User: A loop phenylalanine sits beside a helix at this site on the response regulatory domain of Vibrio cholerae VxrB, and the binder is a nanobody.

Target: TLLLVEDDKNLADGLLVSLEQAGYDCLHAETIADVKQHWDKADLVILDRQLPDGDSVQHLMDWKKIKDIPVILLTALVTVKDKVTGLDAGANDYLTKPFAEAELFARIRAQL

Starting nanobody: QVQLQESGGGLEQPGGSLRLSCATSGVDSGFPIMGWYRQAPGKQRELVATFKFQMLPEYADFVEGRFTISRDNAKNTVYLQMNGLRPEDTAVYYCHAVGYDRRRRIRYDYWGQGTQVTVSS

Computed backbone of the complex, before any changes:
């Protein structure tokens, strides 16, 4: 089961279509506030940093205390500092937008 | 009601160019996935190019860098720029869009009527 945390409707819908077609069961949250109710059900999380209620990486350590699961960050933030900050906060991998779908799927397979 | 309208097809010579357009209507926020397919006589419909929001475009191997898919967000229009046309590119080209009902977890596929592209031999 994958948890997708993404607020953009078109990106989320496109990813859900592709992930479900590839055979994954998916959960979806649009805000930081909604993540906790799904976290413990997931085996891997695809996490957007910029959400309507803040920067998700600030909560990542607390979520991993609930269940230590792999996290792939999706982000428009491209600086070395931003990437280091996300990885230091506990993310296992990241992709910058726009990204290749095949690369996301390969990274999902690598983490599972 | 969802409608996809293709235009821009026609007759070209080898090495020529065409720009296909697909205007979409009937959806407030656009489509998460759009693309172009083609069907030559006696062959199956095949993917040419796909555009997914905030992802890199994907192309069939036969495109070989000759075609480019793009989107005009202001006009809800998707384009296929076709350069270096070859006789084997002759086909009806179809616009394709995918909608998603997240609550029911159902995808919906929408197709245009097609526009003919003919490249002389």
């Amino acid at each position: 089961t994958l948890l997708l945390v993404e607020d953009d409707k078109n990106l989320a819908d496109g990813l859900l279509v592709s992930l479900e077609q590839a055979g994954y069961d998916c959960l979806h949250a649009e805000t930081i506030a909604d993540v906790k109710q799904h976290w413990d059900k997931a085996d891997l999380v695809i996490l957007d940093r910029q959400l309507p209620d803040g920067d998700s990486v600030q909560h990542l350590m607390d979520w991993k205390k609930i269940k230590d699961i792999p996290v792939i960050l999706l982000t428009a933030l491209v600086t070395v500092k931003d990437k280091v900050t996300g990885l230091d906060a506990g993310a296992n991998d990241y992709l910058t937008k726009p990204f290749a779908e095949a690369e996301l799927f390969a990274r999902i397979r690598a983490q599972l | 009601q969802v409608q996809l309208q293709e235009s821009g097809g026609g007759l070209e010579q080898p090495g020529g160019s065409l720009r296909l357009s697909c205007a979409t209507s009937g959806v407030d926020s656009g489509f998460p996935i759009m693309g172009w397919y083609r069907q030559a006589p006696g062959k199956q419909r095949e993917l040419v190019a796909t555009f997914k929001f905030q992802m890199l475009p994907e192309y069939a191997d036969f495109v070989e860098g000759r075609f480019t898919i793009s989107r005009d967000n202001a006009k809800n229009t998707v384009y296929l720029q076709m350069n270096g046309l070859r006789p084997e590119d002759t086909a009806v080209y179809y616009c394709h869009a995918v909608g998603y009902d997240r609550r029911r977890r159902i995808r919906y596929d929408y197709w245009g009527q097609g526009t003919q592209v003919t490249v002389s031999s």

How do they meet?

Advisor: All structures and binding effects here are computed predictions, not experimental findings. Numbering is sequential along each chain, with no antibody scheme. The binder's CDR2 lies against that phenylalanine, target Phe99, while CDR1 and CDR3 cover the helix bearing target Asn10, Asp13, Val17 and Glu20. Each round makes binder substitutions in the parent sequence, the best design so far.

User: Estimate whether Met34 to Val with Arg102 to Ser improves, impairs or maintains binding.

Advisor: Likely impairs. In CDR3, Arg102 forms salt bridges with target Asp13 and Glu30 and a hydrogen bond to His28, whereas the short serine only grazes Asp13. Position 34 has no steady contact either way, though it could matter indirectly.

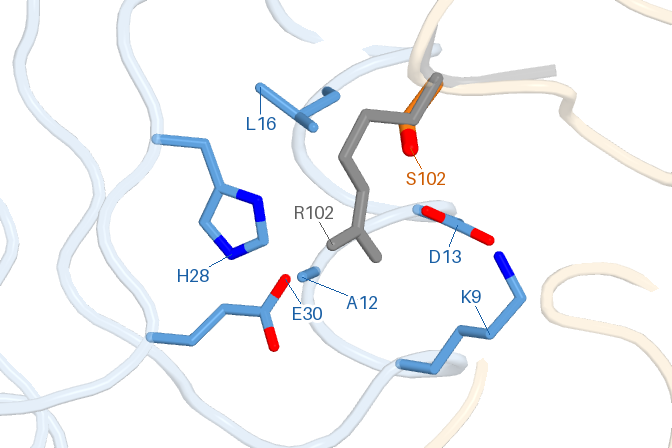
Arg102 to Ser, with the old side chain gray, the new one orange, and target residues including Asp13, His28 and Glu30 blue. Here and below, any dashes link polar atoms that lie close in one sampled model; the discussion ignores those that don't recur across predictions.

User: Do Tyr100 to Phe and Arg102 to Lys do anything to binding at all?

Advisor: Yes, they are predicted to weaken it greatly, leaving no reliable bound arrangement. Phenylalanine lacks the hydroxyl that bonds to target Glu20, and lysine keeps arginine's charge without its broad hydrogen-bonding head. Either loss could matter.

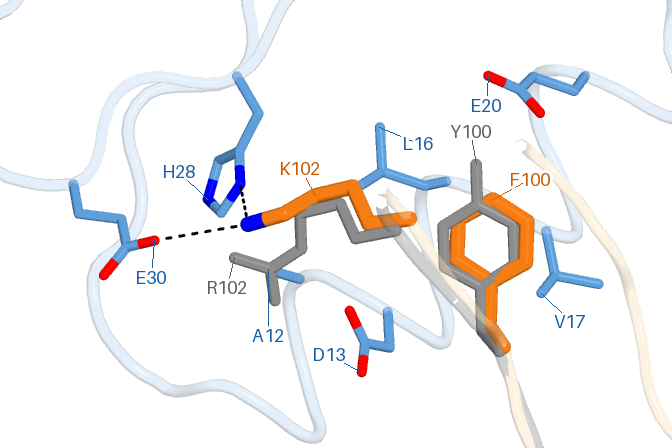
Tyr100 to Phe and Arg102 to Lys near target Asp13, Glu20 and Glu30.

User: Where does Gln54 to Tyr with Met55 to Ile land relative to the parent sequence?

Advisor: Above it in predicted binding, so both CDR2 substitutions carry forward. Gln54 touches target Leu11 and hydrogen-bonds to Lys97. Tyrosine rests against both, hydrogen-bonds to target Asp8 and pairs backbones with Phe99. Ile55 keeps methionine's contacts with target Leu15, Phe99 and Glu101 and adds Leu11. Binder Phe53 loses target Asp8 and Leu11, but the new pair probably fills this largely nonpolar patch better.

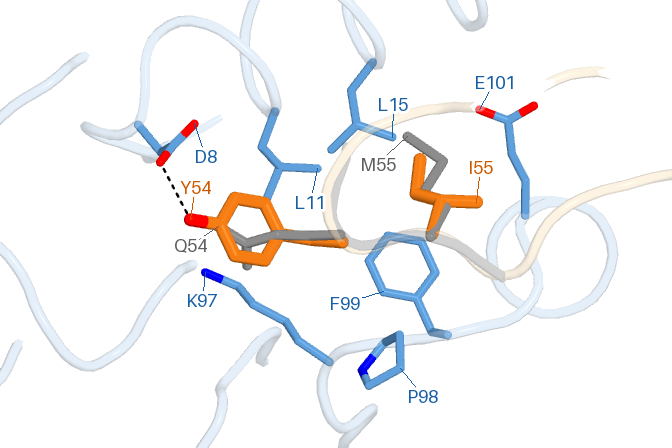
Gln54 to Tyr and Met55 to Ile near target Asp8, Leu11 and Phe99.

User: Weaker or stronger: the binder with Ile33 to Asp, Lys52 to Asn, Ile55 to Trp and Arg102 to Phe?

Advisor: Much weaker, by prediction, with no dependable placement. Aspartate puts charge where CDR1 covers target Gly14 and Val17, tryptophan may crowd its patch, and neither asparagine nor phenylalanine can form the old salt bridges.

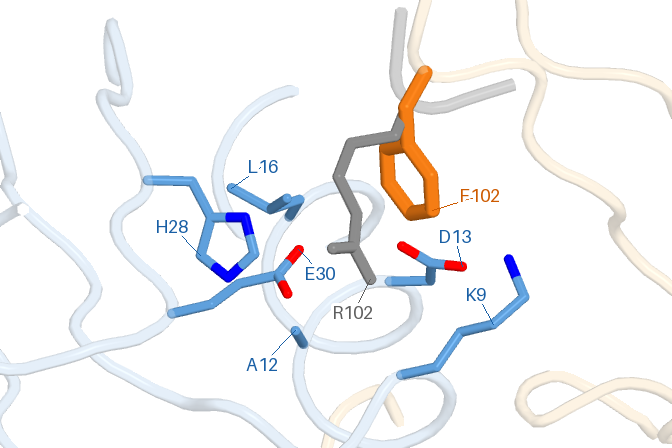
Arg102 to Phe, laid onto the earlier design's pose, near target Asp13 and Glu30.

User: What is your estimate for Ile33 to Val, Lys52 to Asn, Tyr54 to Phe and Tyr100 to Asn?

Advisor: They likely impair binding severely, and the complex is uncertain. They remove the charge on Lys52 that pairs with target Glu101, Tyr54's hydroxyl and the Tyr100 ring covering the target helix, so blame cannot be assigned.

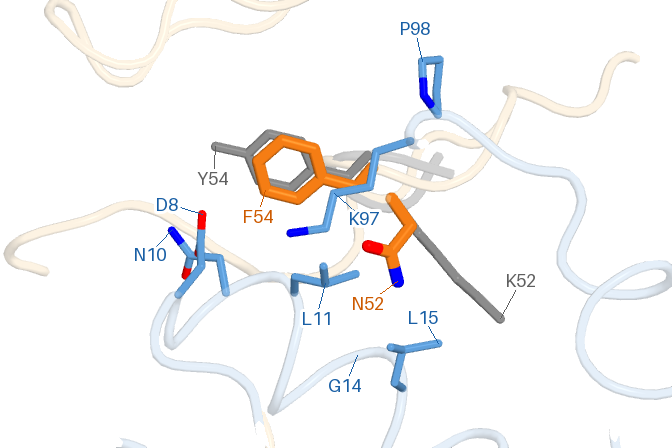
Tyr54 to Phe and Lys52 to Asn near target Asp8, Leu11 and Leu15.

User: Do Ile55 to Met and Gly99 to Leu affect binding at all?

Advisor: Yes, predicted binding falls sharply. Methionine loses target Leu11, suggesting that branched isoleucine fits better. Binder position 99 makes no lasting contact before or after, and the contacts hardly explain so large a drop.

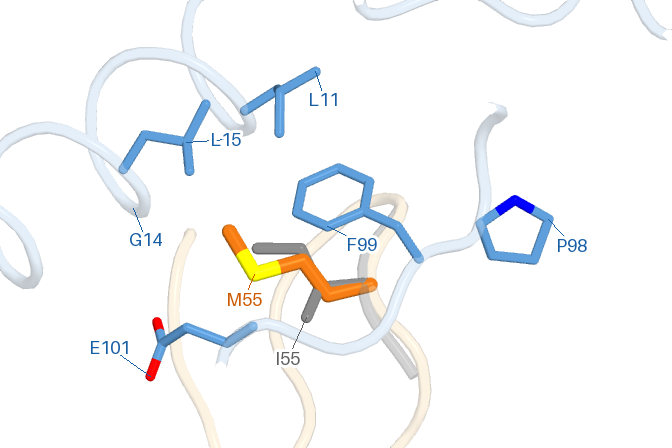
Ile55 to Met near target Leu11, Leu15 and Phe99.

User: Where does the variant with Ser29 to Thr, Leu56 to Ile, Arg105 to Met and Arg107 to His land?

Advisor: Far below the parent sequence in the predictions. Positions 29 and 56 change little in their contacts. In CDR3, Met105 loses the salt bridge to target Glu20 and the hydrogen bond to Cys26's backbone, while His107 touches target Val17 and Gln21 without arginine's bond to Gln21. Those polar losses are plausible causes.

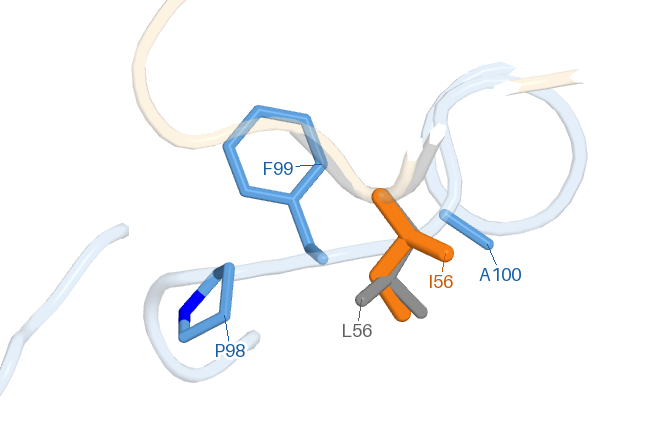
Leu56 to Ile near target Pro98, Phe99 and Ala100.

User: Weaker or stronger with Phe31 to Thr, Glu58 to Thr, Arg105 to Ile and Arg107 to Met?

Advisor: Far weaker, as modelled. Removing Glu58 should ease repulsion from target Glu101, but the nonpolar replacements cannot reproduce the arginines' bonds to target Glu20, Cys26 and Gln21. Binder Tyr54 also loses target Lys97.

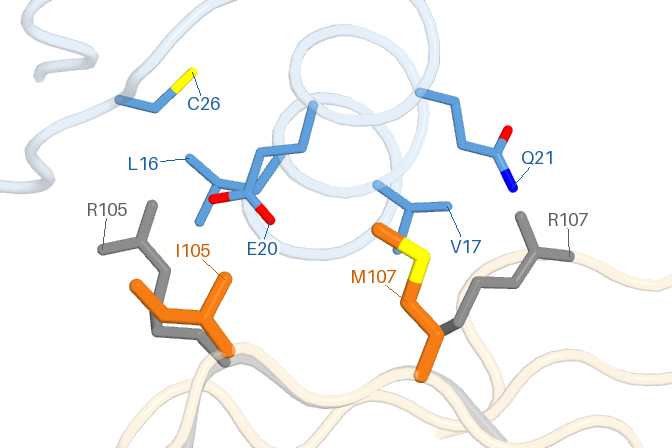
Arg105 to Ile and Arg107 to Met near target Glu20, Gln21 and Cys26.

User: Estimate the effect of Pro32 to Tyr, Ile33 to Ser, Phe53 to Leu and Arg105 to His.

Advisor: Likely a large impairment, with no trustworthy docking. In the parent sequence, Pro32, Ile33 and Phe53 sit along the target helix from Asn10 to Val17. Reshaping them may spoil that fit, and histidine is probably a poorer partner for target Glu20.

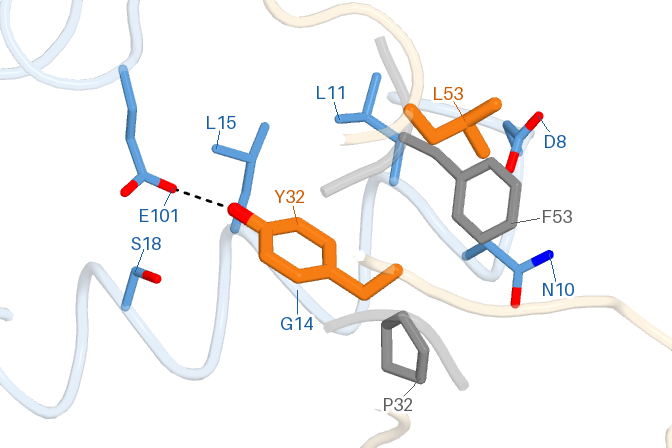
Pro32 to Tyr and Phe53 to Leu near target Asn10, Leu11 and Gly14.

User: Do Gly30 to Met, Tyr54 to Leu, Ile55 to Leu and Arg102 to Asp change binding?

Advisor: Yes, they are expected to weaken it greatly, and no clear complex emerges. Leu54 cannot make tyrosine's hydrogen bond to target Asp8, and Asp102 would bring negative charge toward target Asp13 and Glu30.

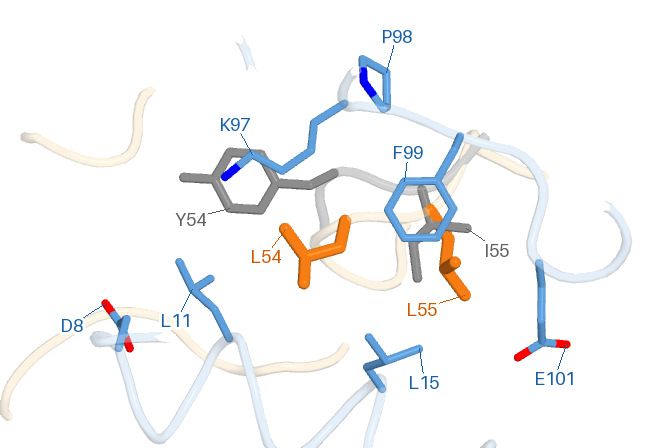
Tyr54 to Leu and Ile55 to Leu near target Asp8, Leu11 and Phe99.

User: Where does Ile55 to Ser with Arg102 to Ser land?

Advisor: Far below the parent sequence, as computed, with its placement unresolved. Small polar serines would give up both the nonpolar contact with target Leu11, Leu15 and Phe99 and the salt bridges to Asp13 and Glu30.

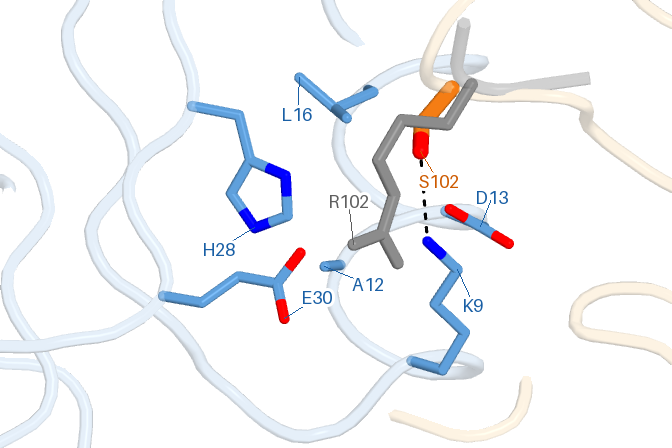
Arg102 to Ser near target Asp13, Leu16 and Glu30.

User: Weaker or stronger with Ile33 to Val, Tyr54 to Phe, Val98 to Ile and Arg102 to Ser?

Advisor: Weaker, by prediction. Ile98 in CDR3 gains contact with target Val17, but Val33 loses it. Phe54 keeps the backbone bond to target Phe99 but not the hydrogen bond to Asp8, and Ser102 forfeits the salt bridges.

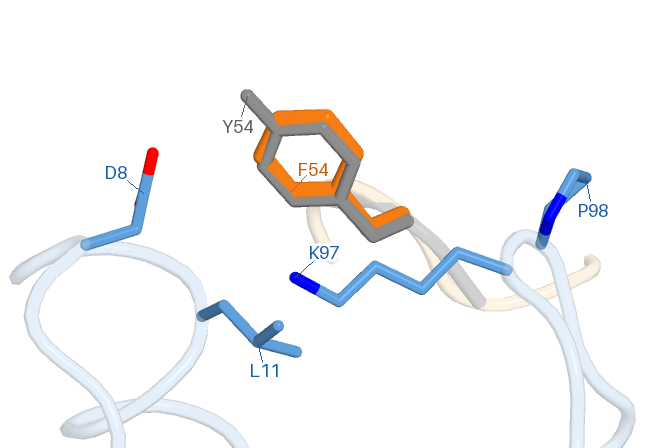
Tyr54 to Phe near target Asp8, Leu11 and Lys97.

User: Would Tyr54 to Phe, Leu56 to Pro, Pro57 to Ile and Tyr108 to Glu improve, impair or maintain binding?

Advisor: Likely impair it greatly, leaving the bound geometry in doubt. Leu56 pairs backbones with target Phe99, which rigid proline, lacking an amide hydrogen, may disrupt. Binder Pro57 and Tyr108 have no steady target contacts to lose.

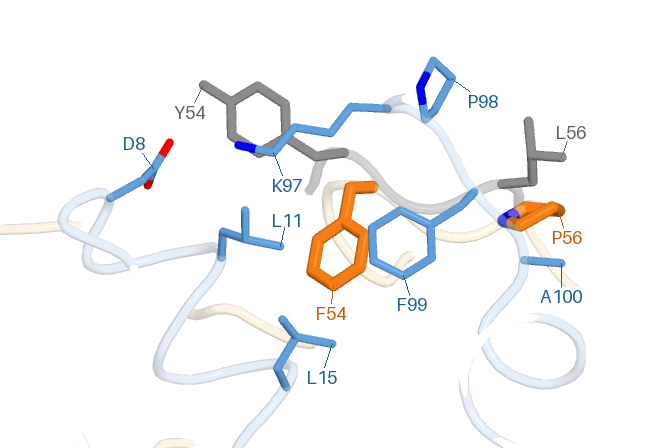
Tyr54 to Phe and Leu56 to Pro near target Asp8, Pro98 and Phe99.

User: Do Met34 to Val and Arg102 to Ser do anything on the current parent sequence?

Advisor: Yes, predicted binding drops steeply, and the binder cannot be placed reliably. Losing arginine's salt bridges may again contribute, but the contacts do not explain why the penalty exceeds the first round's.

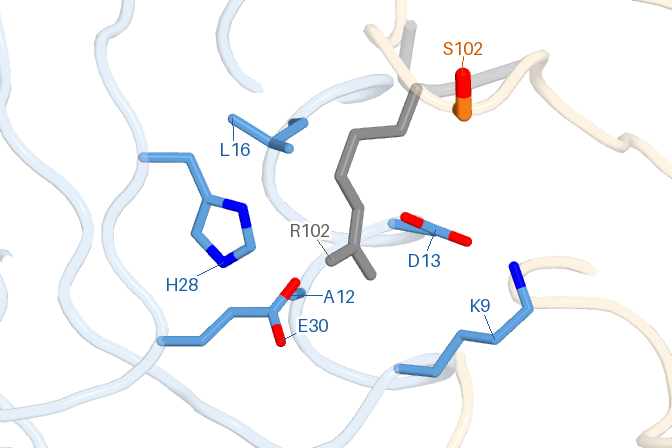
Arg102 to Ser, laid onto the earlier design's pose, near target Asp13 and His28.

User: Where does Leu56 to Tyr with Tyr100 to Phe land?

Advisor: Far below the parent sequence in modelled binding. Tyr56 keeps leucine's contacts with target Pro98, Phe99 and Ala100. Phe100 stays on target Asp13, Leu16 and Val17 but loses the hydrogen bond to Glu20. That points to the hydroxyl, although extra bulk at binder position 56 could also cost.

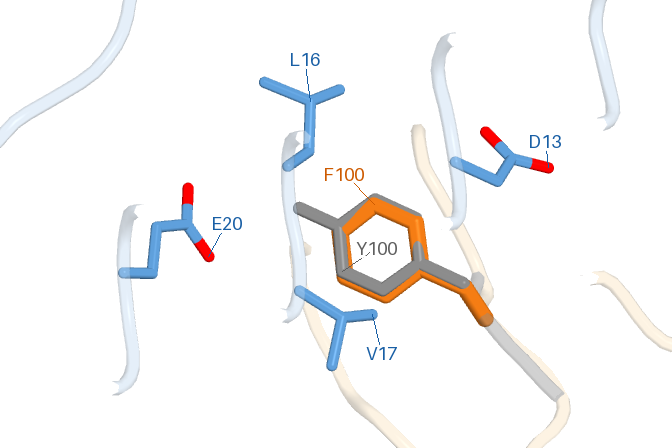
Tyr100 to Phe near target Leu16, Val17 and Glu20.

User: Weaker or stronger with Gly30 to Asn, Leu56 to Met, Gly99 to Leu and Arg102 to Asn?

Advisor: Stronger, by prediction, and all four enter the parent sequence. Asn30 settles against target Asn10, which glycine only brushes. Met56 preserves the loop contacts, Leu99 has no steady contact, and binder Tyr54 loses target Lys97. Asn102 trades the salt bridges for hydrogen bonds to target Asp13 and His28, perhaps also relieving repulsion from Lys9. No single substitution can take the credit.

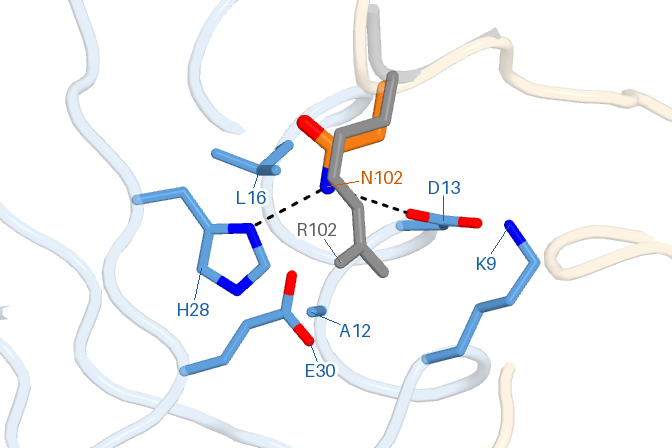
Arg102 to Asn near target Lys9, Asp13 and His28.

User: Estimate the effect of Lys52 to Arg, Tyr54 to Phe, Glu58 to Ile and Asn102 to Tyr.

Advisor: Likely a severe impairment. Arg52 retains lysine's bonds to target Ser18 and Glu101, and Ile58 only skims Glu101. Phe54 loses the hydrogen bond to target Asp8, while Tyr102 leaves target Asp13 for the backbone of Cys26 and His28. Those aspartate bonds may be worth more than the new contacts.

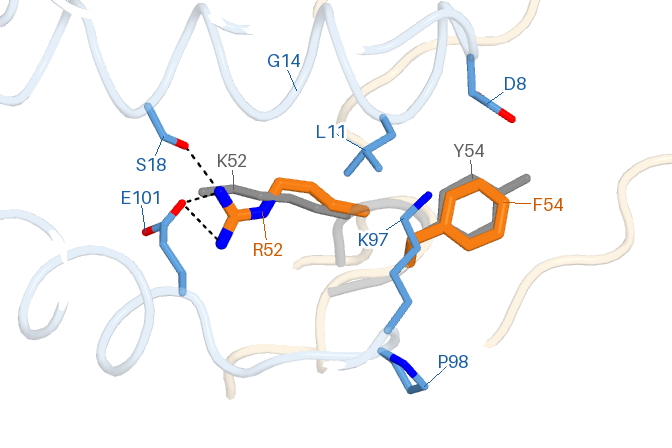
Lys52 to Arg and Tyr54 to Phe near target Asp8, Ser18 and Glu101.

User: Do Asn30 to Leu, Pro32 to Leu, Arg105 to Gly and Arg107 to Leu alter binding at all?

Advisor: Yes, it is computed to be much weaker, without a credible bound structure. The arginines' bonds to target Glu20, Cys26 and Gln21 become impossible, and the CDR1 leucines may fit poorly against target Asn10 and Asp13.

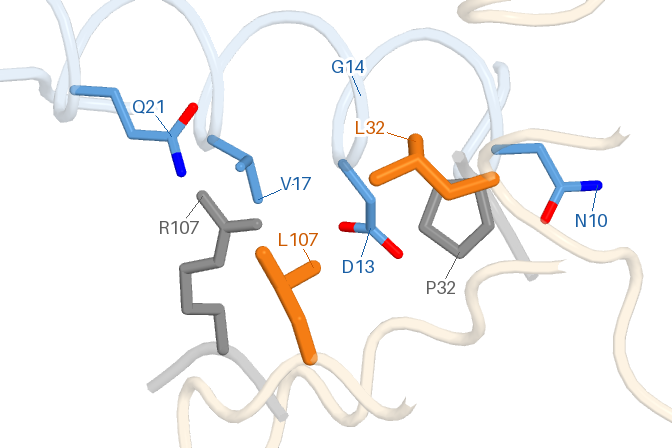
Pro32 to Leu and Arg107 to Leu near target Asp13, Val17 and Gln21.

User: Where does the variant with Ile33 to Val, Ile55 to Met, Met56 to Pro and Asn102 to Ser land?

Advisor: Far below the parent sequence, by prediction, with its position uncertain. Proline again threatens the backbone pairing with target Phe99. Judging from earlier rounds, the others may loosen contact with target Val17, Leu11 and Asp13.

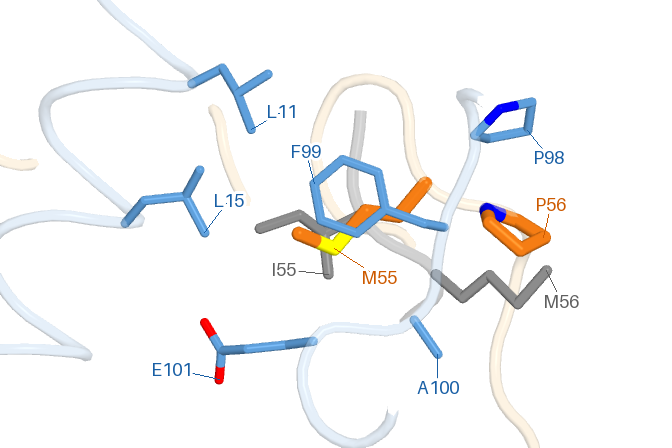
Ile55 to Met and Met56 to Pro near target Leu11, Pro98 and Phe99.

User: Which design is best overall?

Advisor: The one from round sixteen, carrying Asn30, Tyr54, Ile55, Met56, Leu99 and Asn102. It is predicted to bind far better than the start, with moderate confidence in its interface.

Final nanobody: QVQLQESGGGLEQPGGSLRLSCATSGVDSNFPIMGWYRQAPGKQRELVATFKFYIMPEYADFVEGRFTISRDNAKNTVYLQMNGLRPEDTAVYYCHAVLYDNRRRIRYDYWGQGTQVTVSS

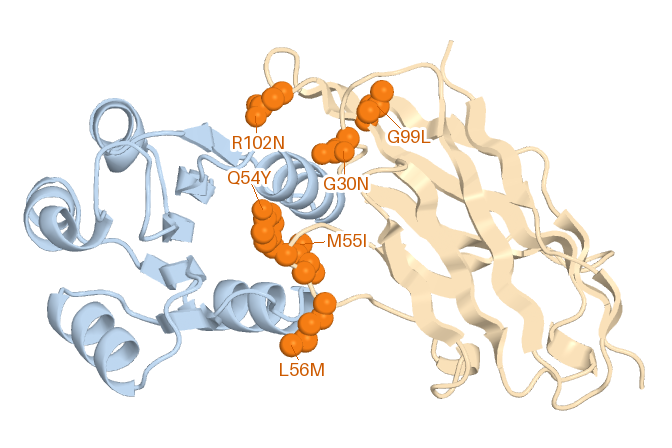
The whole final complex, target pale blue and binder pale orange, with side chains that differ from the start as orange spheres.

User: What does this target want from a binder?

Advisor: Every round combines substitutions, so individual preferences are inferences. In CDR2, the predictions favor a positive residue at 52 for target Glu101, tyrosine at 54 for target Asp8, and isoleucine at 55 against target Leu11, Leu15 and Phe99. Position 56 suits methionine or leucine, its backbone paired with target Phe99.

Along the helix, they favor binder Pro32 and Ile33 for close fit, Tyr100 and Arg105 for bonds to target Glu20, and binder Arg107 for target Gln21. Binder position 102 appears to need a polar group that reaches target Asp13 and His28, but not necessarily a charge.

They disfavor designs with proline at 56, serine or aspartate at 102, phenylalanine replacing either interface tyrosine, or nonpolar residues at 105 and 107.